# Tuning a minibinder against an HxlR family transcriptional regulator

The target is an HxlR family transcriptional regulator from Gammaproteobacteria.

Target sequence: MKKPSERLSKNNETGDCQVRDALLIIGGKWKNMIMHALTIQPYLRFNQLKVNIPDISQKMLTQQLRELERDGLVNRKAYAEIPPRVEYSVTKLGLTLTPVYQVINQWQLLHMSEVIKSREDFDDSKS

Starting binder: SRARERALEDFERAVRAYYRIEADPRSSKAERFFAILRWESAMVKFLGEFSDDDFEEGLRIVERIVDREARESR

Backbone model:
């Protein structure tokens, strides 16, 4: 099985999915919440992030932060203190996603009522 | 630089405005959304004045401003 980075490069080169790779990087329930929290408060500890993101488990937050760090969107910095202090921050690359999230949020603000109505009409027709 | 100073002032204003809007229970969802959008846009503009080498310096300035304004909003 190809590595994720190899799939991303190959897909982009062939042009068979114009936005697929970006959506795999930024998608999901939790990553936008983590990135938003770190945009608003640029340095947070793990427990502060957990408090800022309702319903996320410790295991899930750990996994999401590792993925974001791997993709270069979040930086993790450990300070030599007793006990050790670990802070997470947005990277310069991660900050480039802020306008992308803003456009998505604007689309939701403008059009989510239409989506909800379409769902309701569909569900009613299936009764 | 002058551009950085203006961006800093704009960012400080956007953060202050956000906390004013969040503290007012009469604020609409739209007002809250646009306050966050202005904060984020001002922050991106301010941090865009920093190079790769001093980006963390910019983040620490942002951190101090946000912490100060959060305390003062109470």
């Amino acid at each position: 099985m190809k590595k994720p980075s190899e799939r991303l490069s190959k897909n982009n080169e062939t042009g068979d999915c114009q936005v697929r790779d970006a959506l795999l990087i930024i998608g999901g329930k939790w990553k936008n919440m983590i990135m938003h929290a770190l945009t608003i408060q640029p340095y947070l500890r793990f427990n502060q992030l957990k408090v800022n993101i309702p319903d996320i488990s410790q295991k899930m937050l750990t996994q999401q932060l590792r993925e974001l760090e791997r993709d270069g969107l979040v930086n993790r910095k450990a300070y030599a203190e007793i006990p050790p202090r670990v802070e997470y921050s947005v990277t310069k690359l991660g900050l480039t996603l802020t306008p992308v999230y803003q456009v998505i949020n604007q689309w939701q603000l403008l059009h989510m009522s239409e989506v909800i109505k379409s769902r309701e009409d569909f569900d009613d027709s299936k009764s | 630089s002058r551009a950085r100073e203006r961006a800093l002032e704009d960012f400080e204003r956007a953060v202050r405005a956000y906390y004013r809007i969040e503290a007012d229970p009469r604020s609409s969802k739209a007002e809250r959304f646009f306050a966050i959008l202005r904060w984020e846009s001002a922050m991106v503009k301010f941090l865009g004045e920093f190079s790769d080498d001093d980006f963390e310096e910019g983040l620490r300035i942002v951190e101090r401003i946000v912490d100060r304004e959060a305390r003062e909003s109470r």

All structures and binding effects described here are computed predictions rather than measurements.

## Binder helices 2 and 3 and the loop between them

The first variant, S41N/F55Q, is a much poorer predicted binder than the start, which stays the working design. Binder Ser41, in helix 2, hydrogen-bonds to target Gln102, while Phe55, in helix 3, rests against target Thr91, Lys92 and Leu95. The variant cannot be placed reliably. Trading the ring for a polar amide may sacrifice hydrophobic contact, but Asn41 could also contribute.

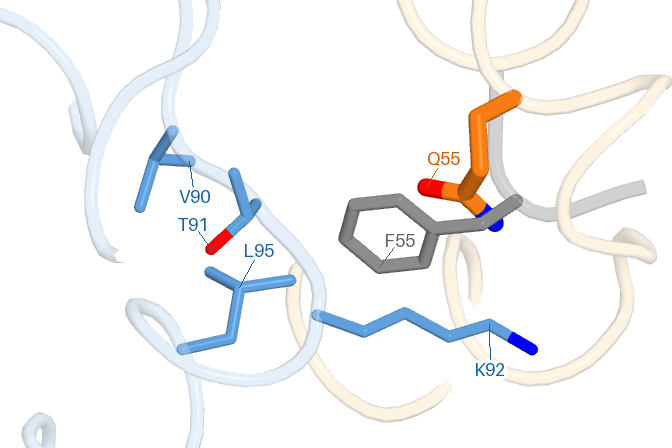
F55Q beside target Val90, Thr91, Lys92 and Leu95, with the old side chain gray, the new one orange and target residues blue. Here and below, any dashes link polar atoms that lie close in one sampled model; the discussion ignores those that don't recur across predictions.

F50K gives a far poorer predicted binder, with no dependable docking. Binder Phe50, in the loop, hydrogen-bonds to target Lys92 through its backbone, which lysine could do too, so that contact doesn't explain the result. Perhaps the ring supports the loop, or the new positive charge repels Lys92.

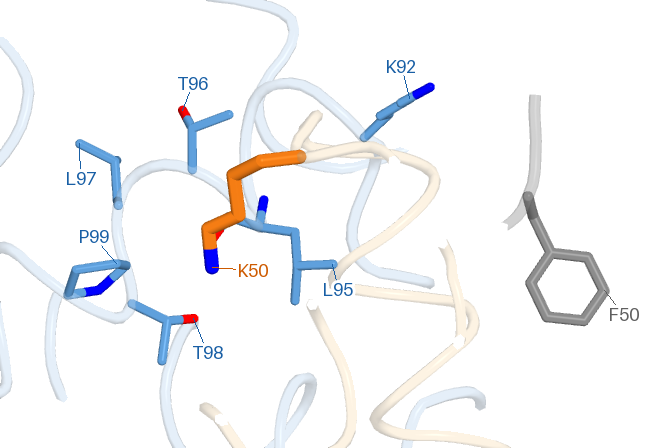
F50K, laid onto the earlier design's pose, near target Lys92 and Leu95 through Pro99.

With I36L/L59R, the design is again a much poorer predicted binder. Binder Ile36 only grazes target His36 and Ile40, whereas Leu59 lies against target Tyr43. A long, charged arginine may fit badly in place of that leucine, but the variant's position is uncertain and the mutations cannot be separated.

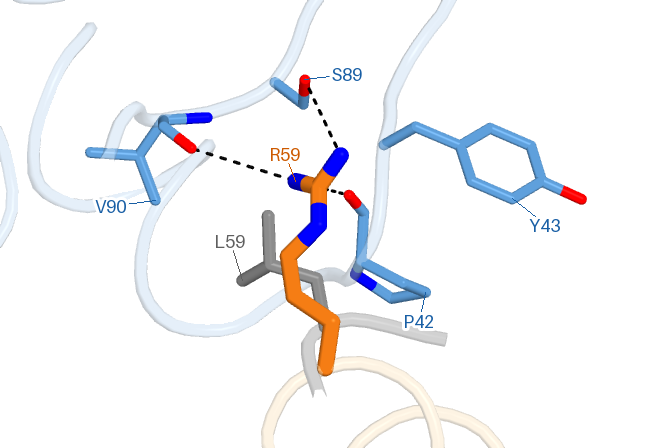
L59R with target Pro42, Tyr43, Ser89 and Val90.

L37K/L59Y also makes a far poorer predicted binder, without a trustworthy arrangement on the target. Binder Leu37 makes a backbone hydrogen bond to target Gln102, and Leu59 meets target Tyr43. Positive charge at the first site or a bulky ring at the second could be responsible.

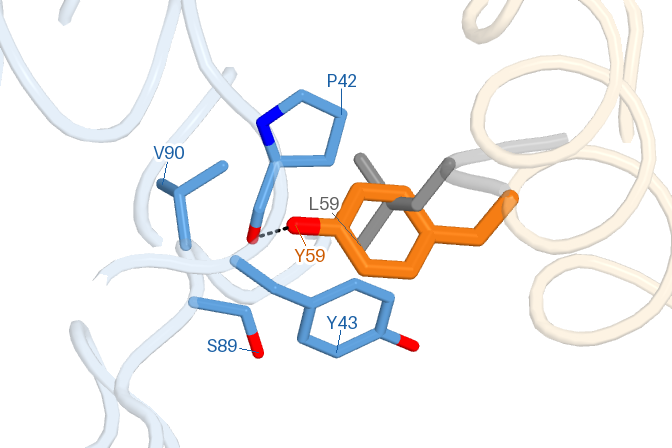
L59Y near target Pro42, Tyr43, Ser89 and Val90.

M43R/F55Y comes out as a much poorer predicted binder. In the working design, Met43 leans on target Thr39 and Phe55 covers target Thr91, Lys92 and Leu95. The new contacts are unresolved. Tyrosine keeps the ring and adds only a hydroxyl, so replacing methionine with a charged side chain is the more drastic change, though neither is tested alone.

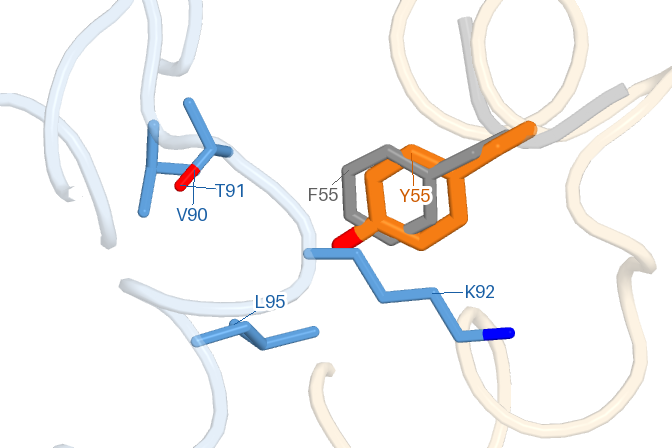
F55Y, laid onto the earlier design's pose, beside target Val90, Thr91, Lys92 and Leu95.

V44L/F55Y is a poorer predicted binder, so the starting sequence remains the working design. Binder Val44 sits against target Leu95 and Thr98, sharing Leu95 with the ring at binder position 55. A longer leucine might crowd this patch, although the modelled complex is too uncertain to show it.

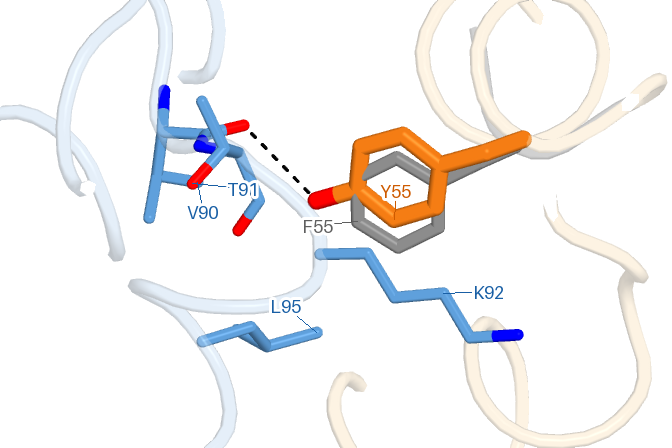
F55Y with target Val90, Thr91, Lys92 and Leu95.

## Hydrogen bonds and charged pairs

E40Q/F55Y is a much better predicted binder and becomes the working design. Binder Glu40 hydrogen-bonds to target His36 and Gln102 and touches Thr98. Gln40 keeps those bonds, adds another to target Thr39, and settles against Thr39 and Ile40 instead. Its amide can donate as well as accept hydrogen bonds, which may suit these neighbours.

Binder Tyr55 preserves the old ring's contacts and adds a hydrogen bond to the backbone of target Val90. Elsewhere, binder Phe34 reaches target Gln106, binder Ile36 meets target Ile40, and binder Trp39 bonds to that isoleucine's backbone. The gain belongs to the pair, since F55Y also appears in both preceding variants and E40Q is not isolated.

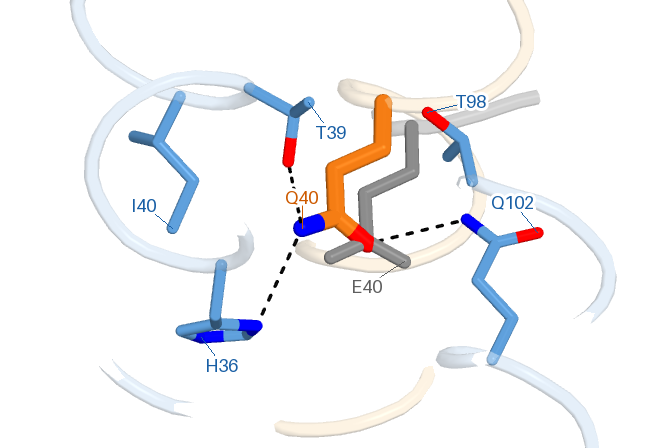
E40Q among target His36, Thr39, Ile40, Thr98 and Gln102.

S41A/E56D yields a far poorer predicted binder than this new working design. Binder Ser41 hydrogen-bonds to target Gln102, and Glu56 forms a salt bridge with target Lys77. No reliable complex emerges, but alanine lacks the hydroxyl and aspartate is a carbon shorter than glutamate, so either link could be lost.

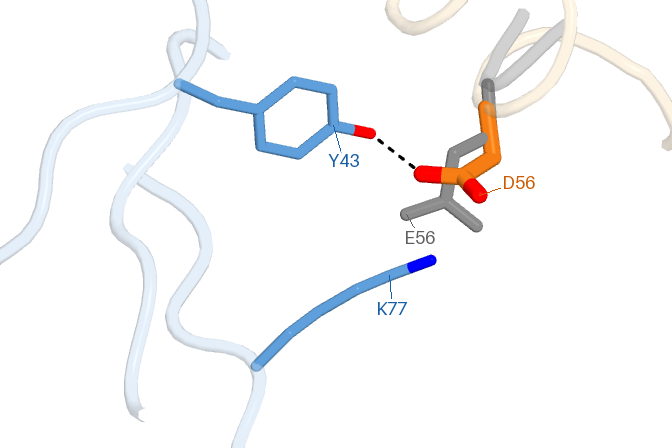
E56D beside target Tyr43 and Lys77.

D52N/R60F makes a poorer predicted binder. Binder Asp52 forms a salt bridge with target Lys92, which neutral Asn52 scarcely reaches. Binder Arg60 lies along target Tyr43, hydrogen-bonds to Tyr79 and pairs with Glu87, while Phe60 merely brushes Tyr43. Losing complementary charges is a plausible cause.

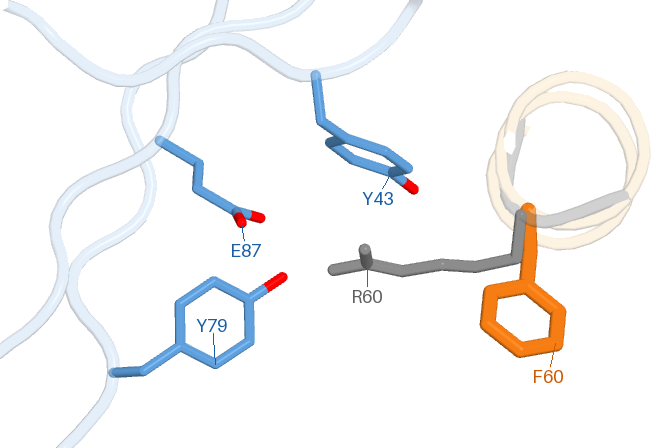
R60F with target Tyr43, Tyr79 and Glu87.

L37E produces a better predicted binder and is carried forward. Binder Glu37 keeps leucine's backbone hydrogen bond and close contact with target Gln102, and now also touches and hydrogen-bonds to target Gln106. A hydrogen-bond acceptor seems to suit this amide-rich helix face better than a hydrocarbon does. Farther away, binder Arg60 is no longer close to the like charge of target Lys77.

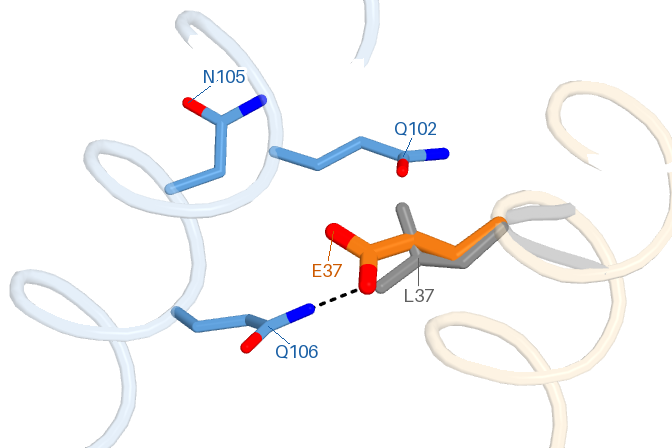
L37E facing target Gln102, Asn105 and Gln106.

## The surface around target Thr39 and Leu95

M43R/V62T is a much poorer predicted binder. Binder Met43 touches target Thr39 and Pro42. Arg43 keeps Thr39 and hydrogen-bonds to the backbone of target Leu38, but leaves Pro42. Binder Val62 also rests on that proline, which Thr62 only skims.

Binder Val44 and Glu63 gain contact with target Leu95 and Pro42, respectively, while binder Gln40 and Tyr55 lose their close fit against target Thr39 and Leu95. The new hydrogen bond apparently cannot repay the cost of putting polar groups on a largely nonpolar surface.

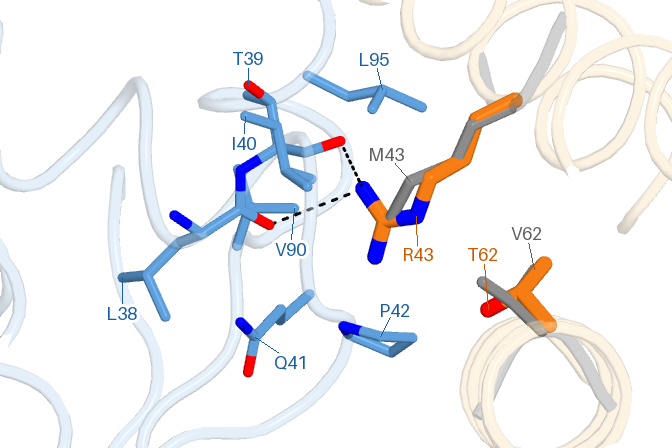
M43R/V62T near target Leu38 through Pro42, Val90 and Leu95.

G48L gives an about equally good predicted binder and is not kept. Binder Gly48 has no steady target contact, whereas Leu48 reaches target Lys92, Leu95 and Thr96, and the backbone of binder Asp52 gains a bond to Lys92. However, binder Ile36, Gln40 and Met43 lose packing against target Ile40, Thr39 and Pro42, respectively. The gains and losses seem to cancel.

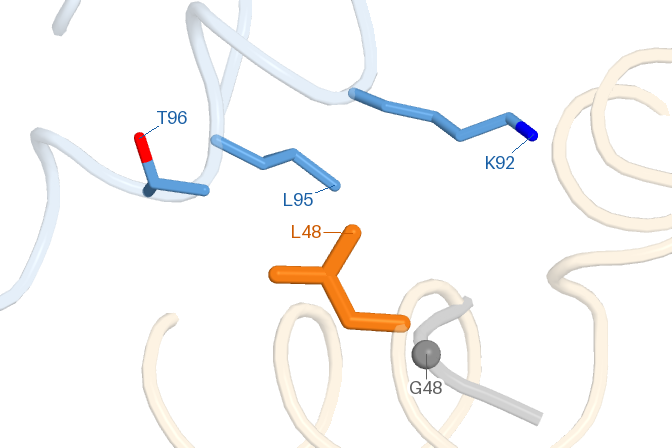
G48L beside target Lys92, Leu95 and Thr96.

Q40N/V44M leaves the design a far poorer predicted binder. The shorter Asn40 loses glutamine's hydrogen bonds to target His36, Thr39 and Gln102 and simply touches Thr98. Binder Met44 extends valine's contact with target Thr98 to Leu95 and Pro99. Meanwhile, binder Glu37 lets go of target Gln106, and binder Ile36 shifts from target Ile40 to His36. This suggests that the amide needs glutamine's reach, although methionine's bulk could also displace the helix.

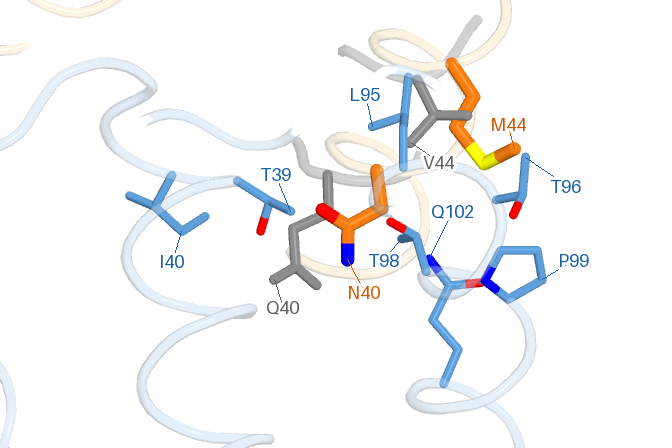
Q40N/V44M with target Thr39, Ile40, Leu95, Thr98, Pro99 and Gln102.

## Along binder helix 2 and into the loop

F34N/I36N is a much poorer predicted binder. Binder Phe34 touches target Leu109 in the working design, but Asn34 finds no lasting partner. Asn36 exchanges isoleucine's contact with target Ile40 for a hydrogen bond to target His36. Binder Gln40 gains contact with target Thr98 but loses its bonds to Thr39 and Gln102, and binder Glu37 fits less closely against target Gln106. The hydrophobic pair may help hold that polar network in place.

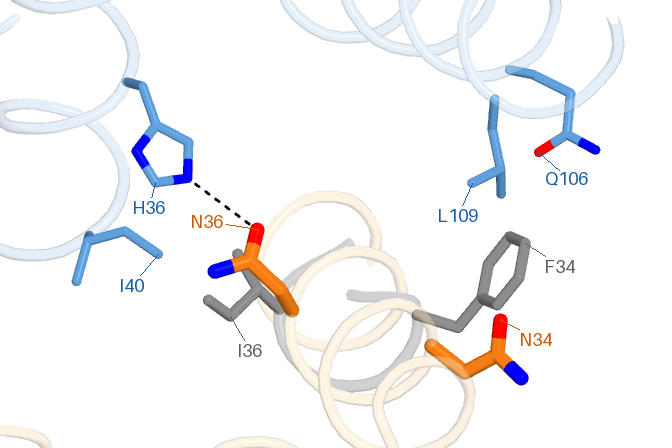
F34N/I36N near target His36, Ile40, Gln106 and Leu109.

Q40R/M43E results in a far poorer predicted binder whose placement is uncertain. Binder Gln40 bonds to target His36, Thr39 and Gln102, while Met43 covers target Thr39 and Pro42. Arginine is longer and cannot accept hydrogen bonds as the amide does, and glutamate brings charge to a nonpolar contact. Either could disrupt the fit.

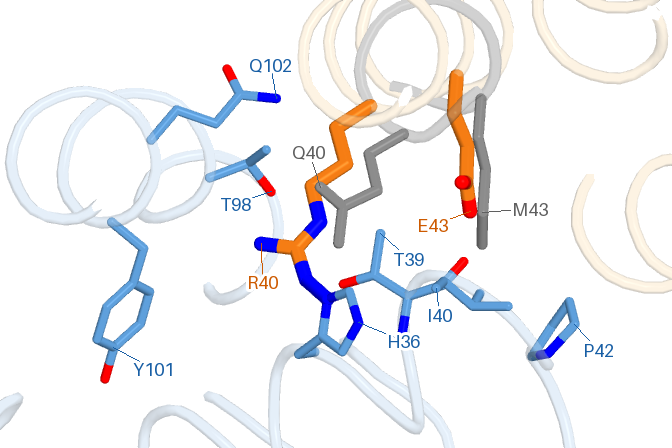
Q40R/M43E among target His36, Thr39, Ile40, Pro42 and Gln102.

With F33H/D52Y, the outcome is a much poorer predicted binder. Binder Phe33 spreads over target Asn105, Gln106 and Leu109, and Asp52 pairs with target Lys92. The variant has no convincing docked structure, but histidine offers less hydrophobic surface and tyrosine cannot make the salt bridge, so both may contribute.

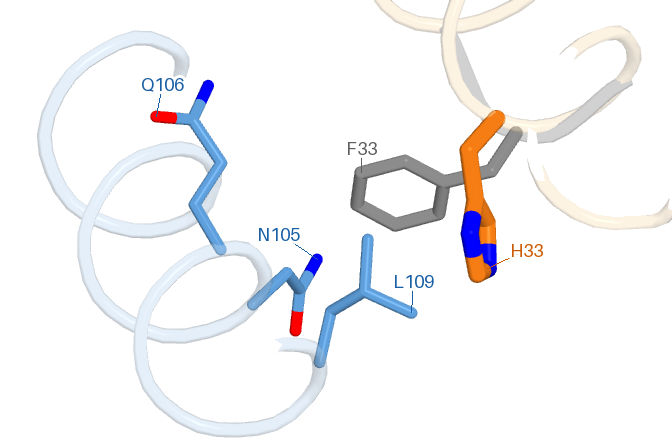
F33H, laid onto the earlier design's pose, beside target Asn105, Gln106 and Leu109.

Q40E/D52E is a far poorer predicted binder, again with unresolved contacts. Restoring binder Glu40 removes the amide donor beside target His36, Thr39 and Gln102, while Glu52 lengthens the partner of target Lys92. The result fits a preference for glutamine at binder position 40, though the loop mutation may share the blame.

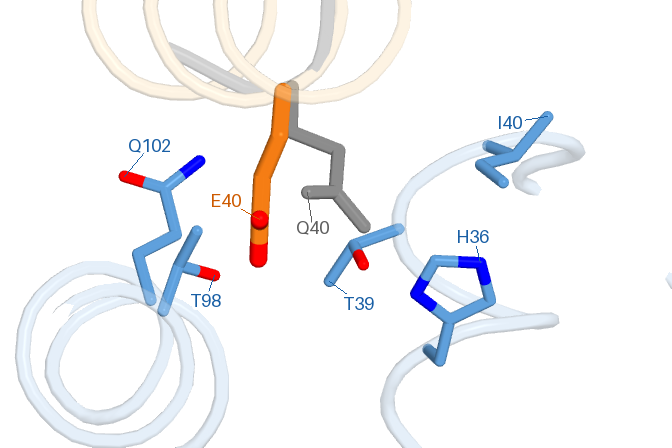
Q40E, laid onto the earlier design's pose, with target His36, Thr39, Ile40, Thr98 and Gln102.

A30F/I36T makes a comparable predicted binder, and the working design is unchanged. Binder Ala30 has no consistent contact, while Phe30 reaches target Leu109. Thr36 retains isoleucine's contact with target Ile40, perhaps because both branch at the beta carbon. The mutations may each be neutral or may offset one another.

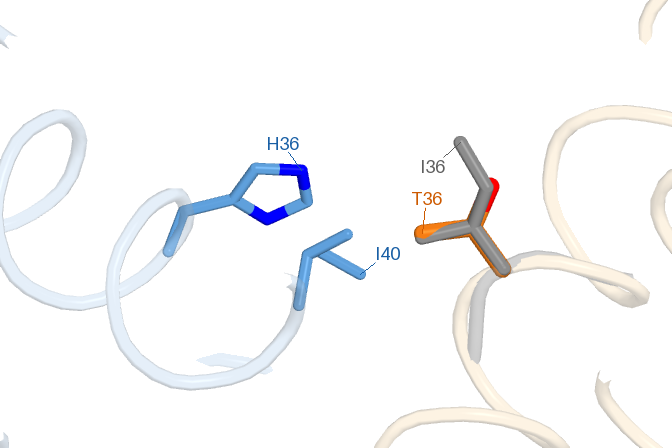
I36T beside target His36 and Ile40.

A30I/M43F is a better predicted binder, and both mutations are kept. Neither alanine nor isoleucine at binder position 30 steadily contacts the target. Phe43 retains methionine's contacts with target Thr39 and Pro42 and extends to Val90 and Leu95. Binder Gln40 gains a bond to the backbone of target His36, and binder Val44 and Glu63 regain target Leu95 and Pro42, respectively. Fuller coverage of the hydrophobic patch is a plausible explanation, but an indirect effect of Ile30 cannot be excluded.

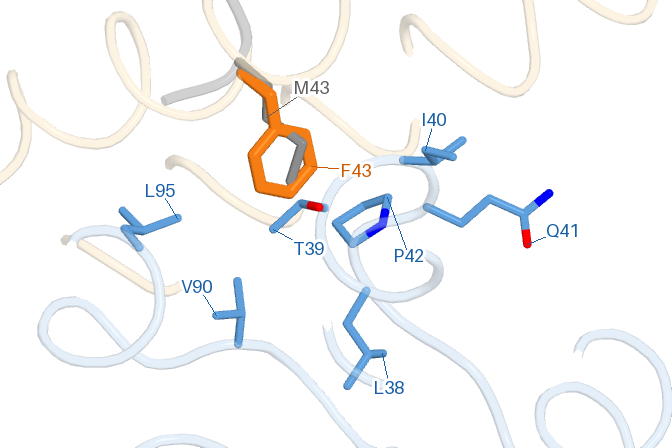
M43F near target Leu38 through Pro42, Val90 and Leu95.

## The whole interface

The best design overall carries A30I/L37E/E40Q/M43F/F55Y. It is a much better predicted binder than the start, and its interface is modelled with confidence.

Final binder: SRARERALEDFERAVRAYYRIEADPRSSKIERFFAIERWQSAFVKFLGEFSDDDYEEGLRIVERIVDREARESR

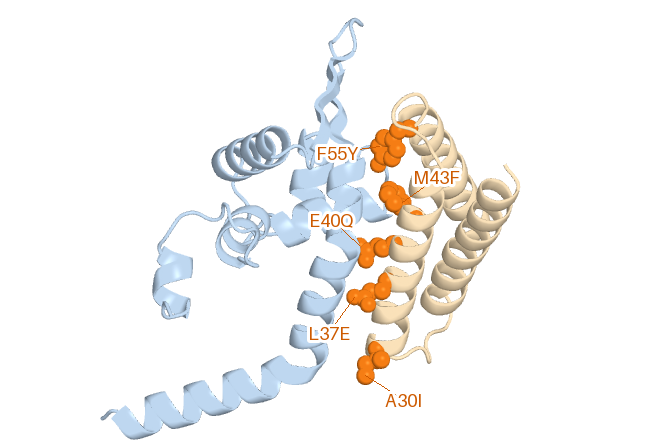
The final complex, with the target pale blue, the binder pale orange and side chains that differ from the start as orange spheres.

The predictions favor a precisely fitted polar network on binder helix 2. Gln40 offers a neutral amide long enough to reach target His36, Thr39 and Gln102. Beside it, a small hydroxyl on binder Ser41 meets target Gln102, and an acceptor on binder Glu37 meets target Gln106. Only L37E improves predicted binding as a lone mutation, so the other preferences rest largely on paired changes.

They also favor aromatic rings at binder positions 43 and 55, with Phe43 spanning target Pro42, Val90 and Leu95, and Tyr55 adding a bond to the Val90 backbone. Hydrophobic support comes from binder Phe33 and Phe34 near target Gln106, binder Ile36 and Trp39 at target Ile40, binder Val44 and Leu47 at target Leu95, and binder Leu59 and Val62 at target Pro42. Binder Asp52, Glu56 and Arg60 supply charges complementary to target Lys92, Lys77 and Glu87, respectively.

The predictions argue against lysine at binder position 50 and, less directly, against charge at 43 or 59, a shorter or charged residue at 40, polar replacements for the interface rings, and disturbing the salt bridges. Extra contacts are favored only when the network around binder Gln40 stays intact.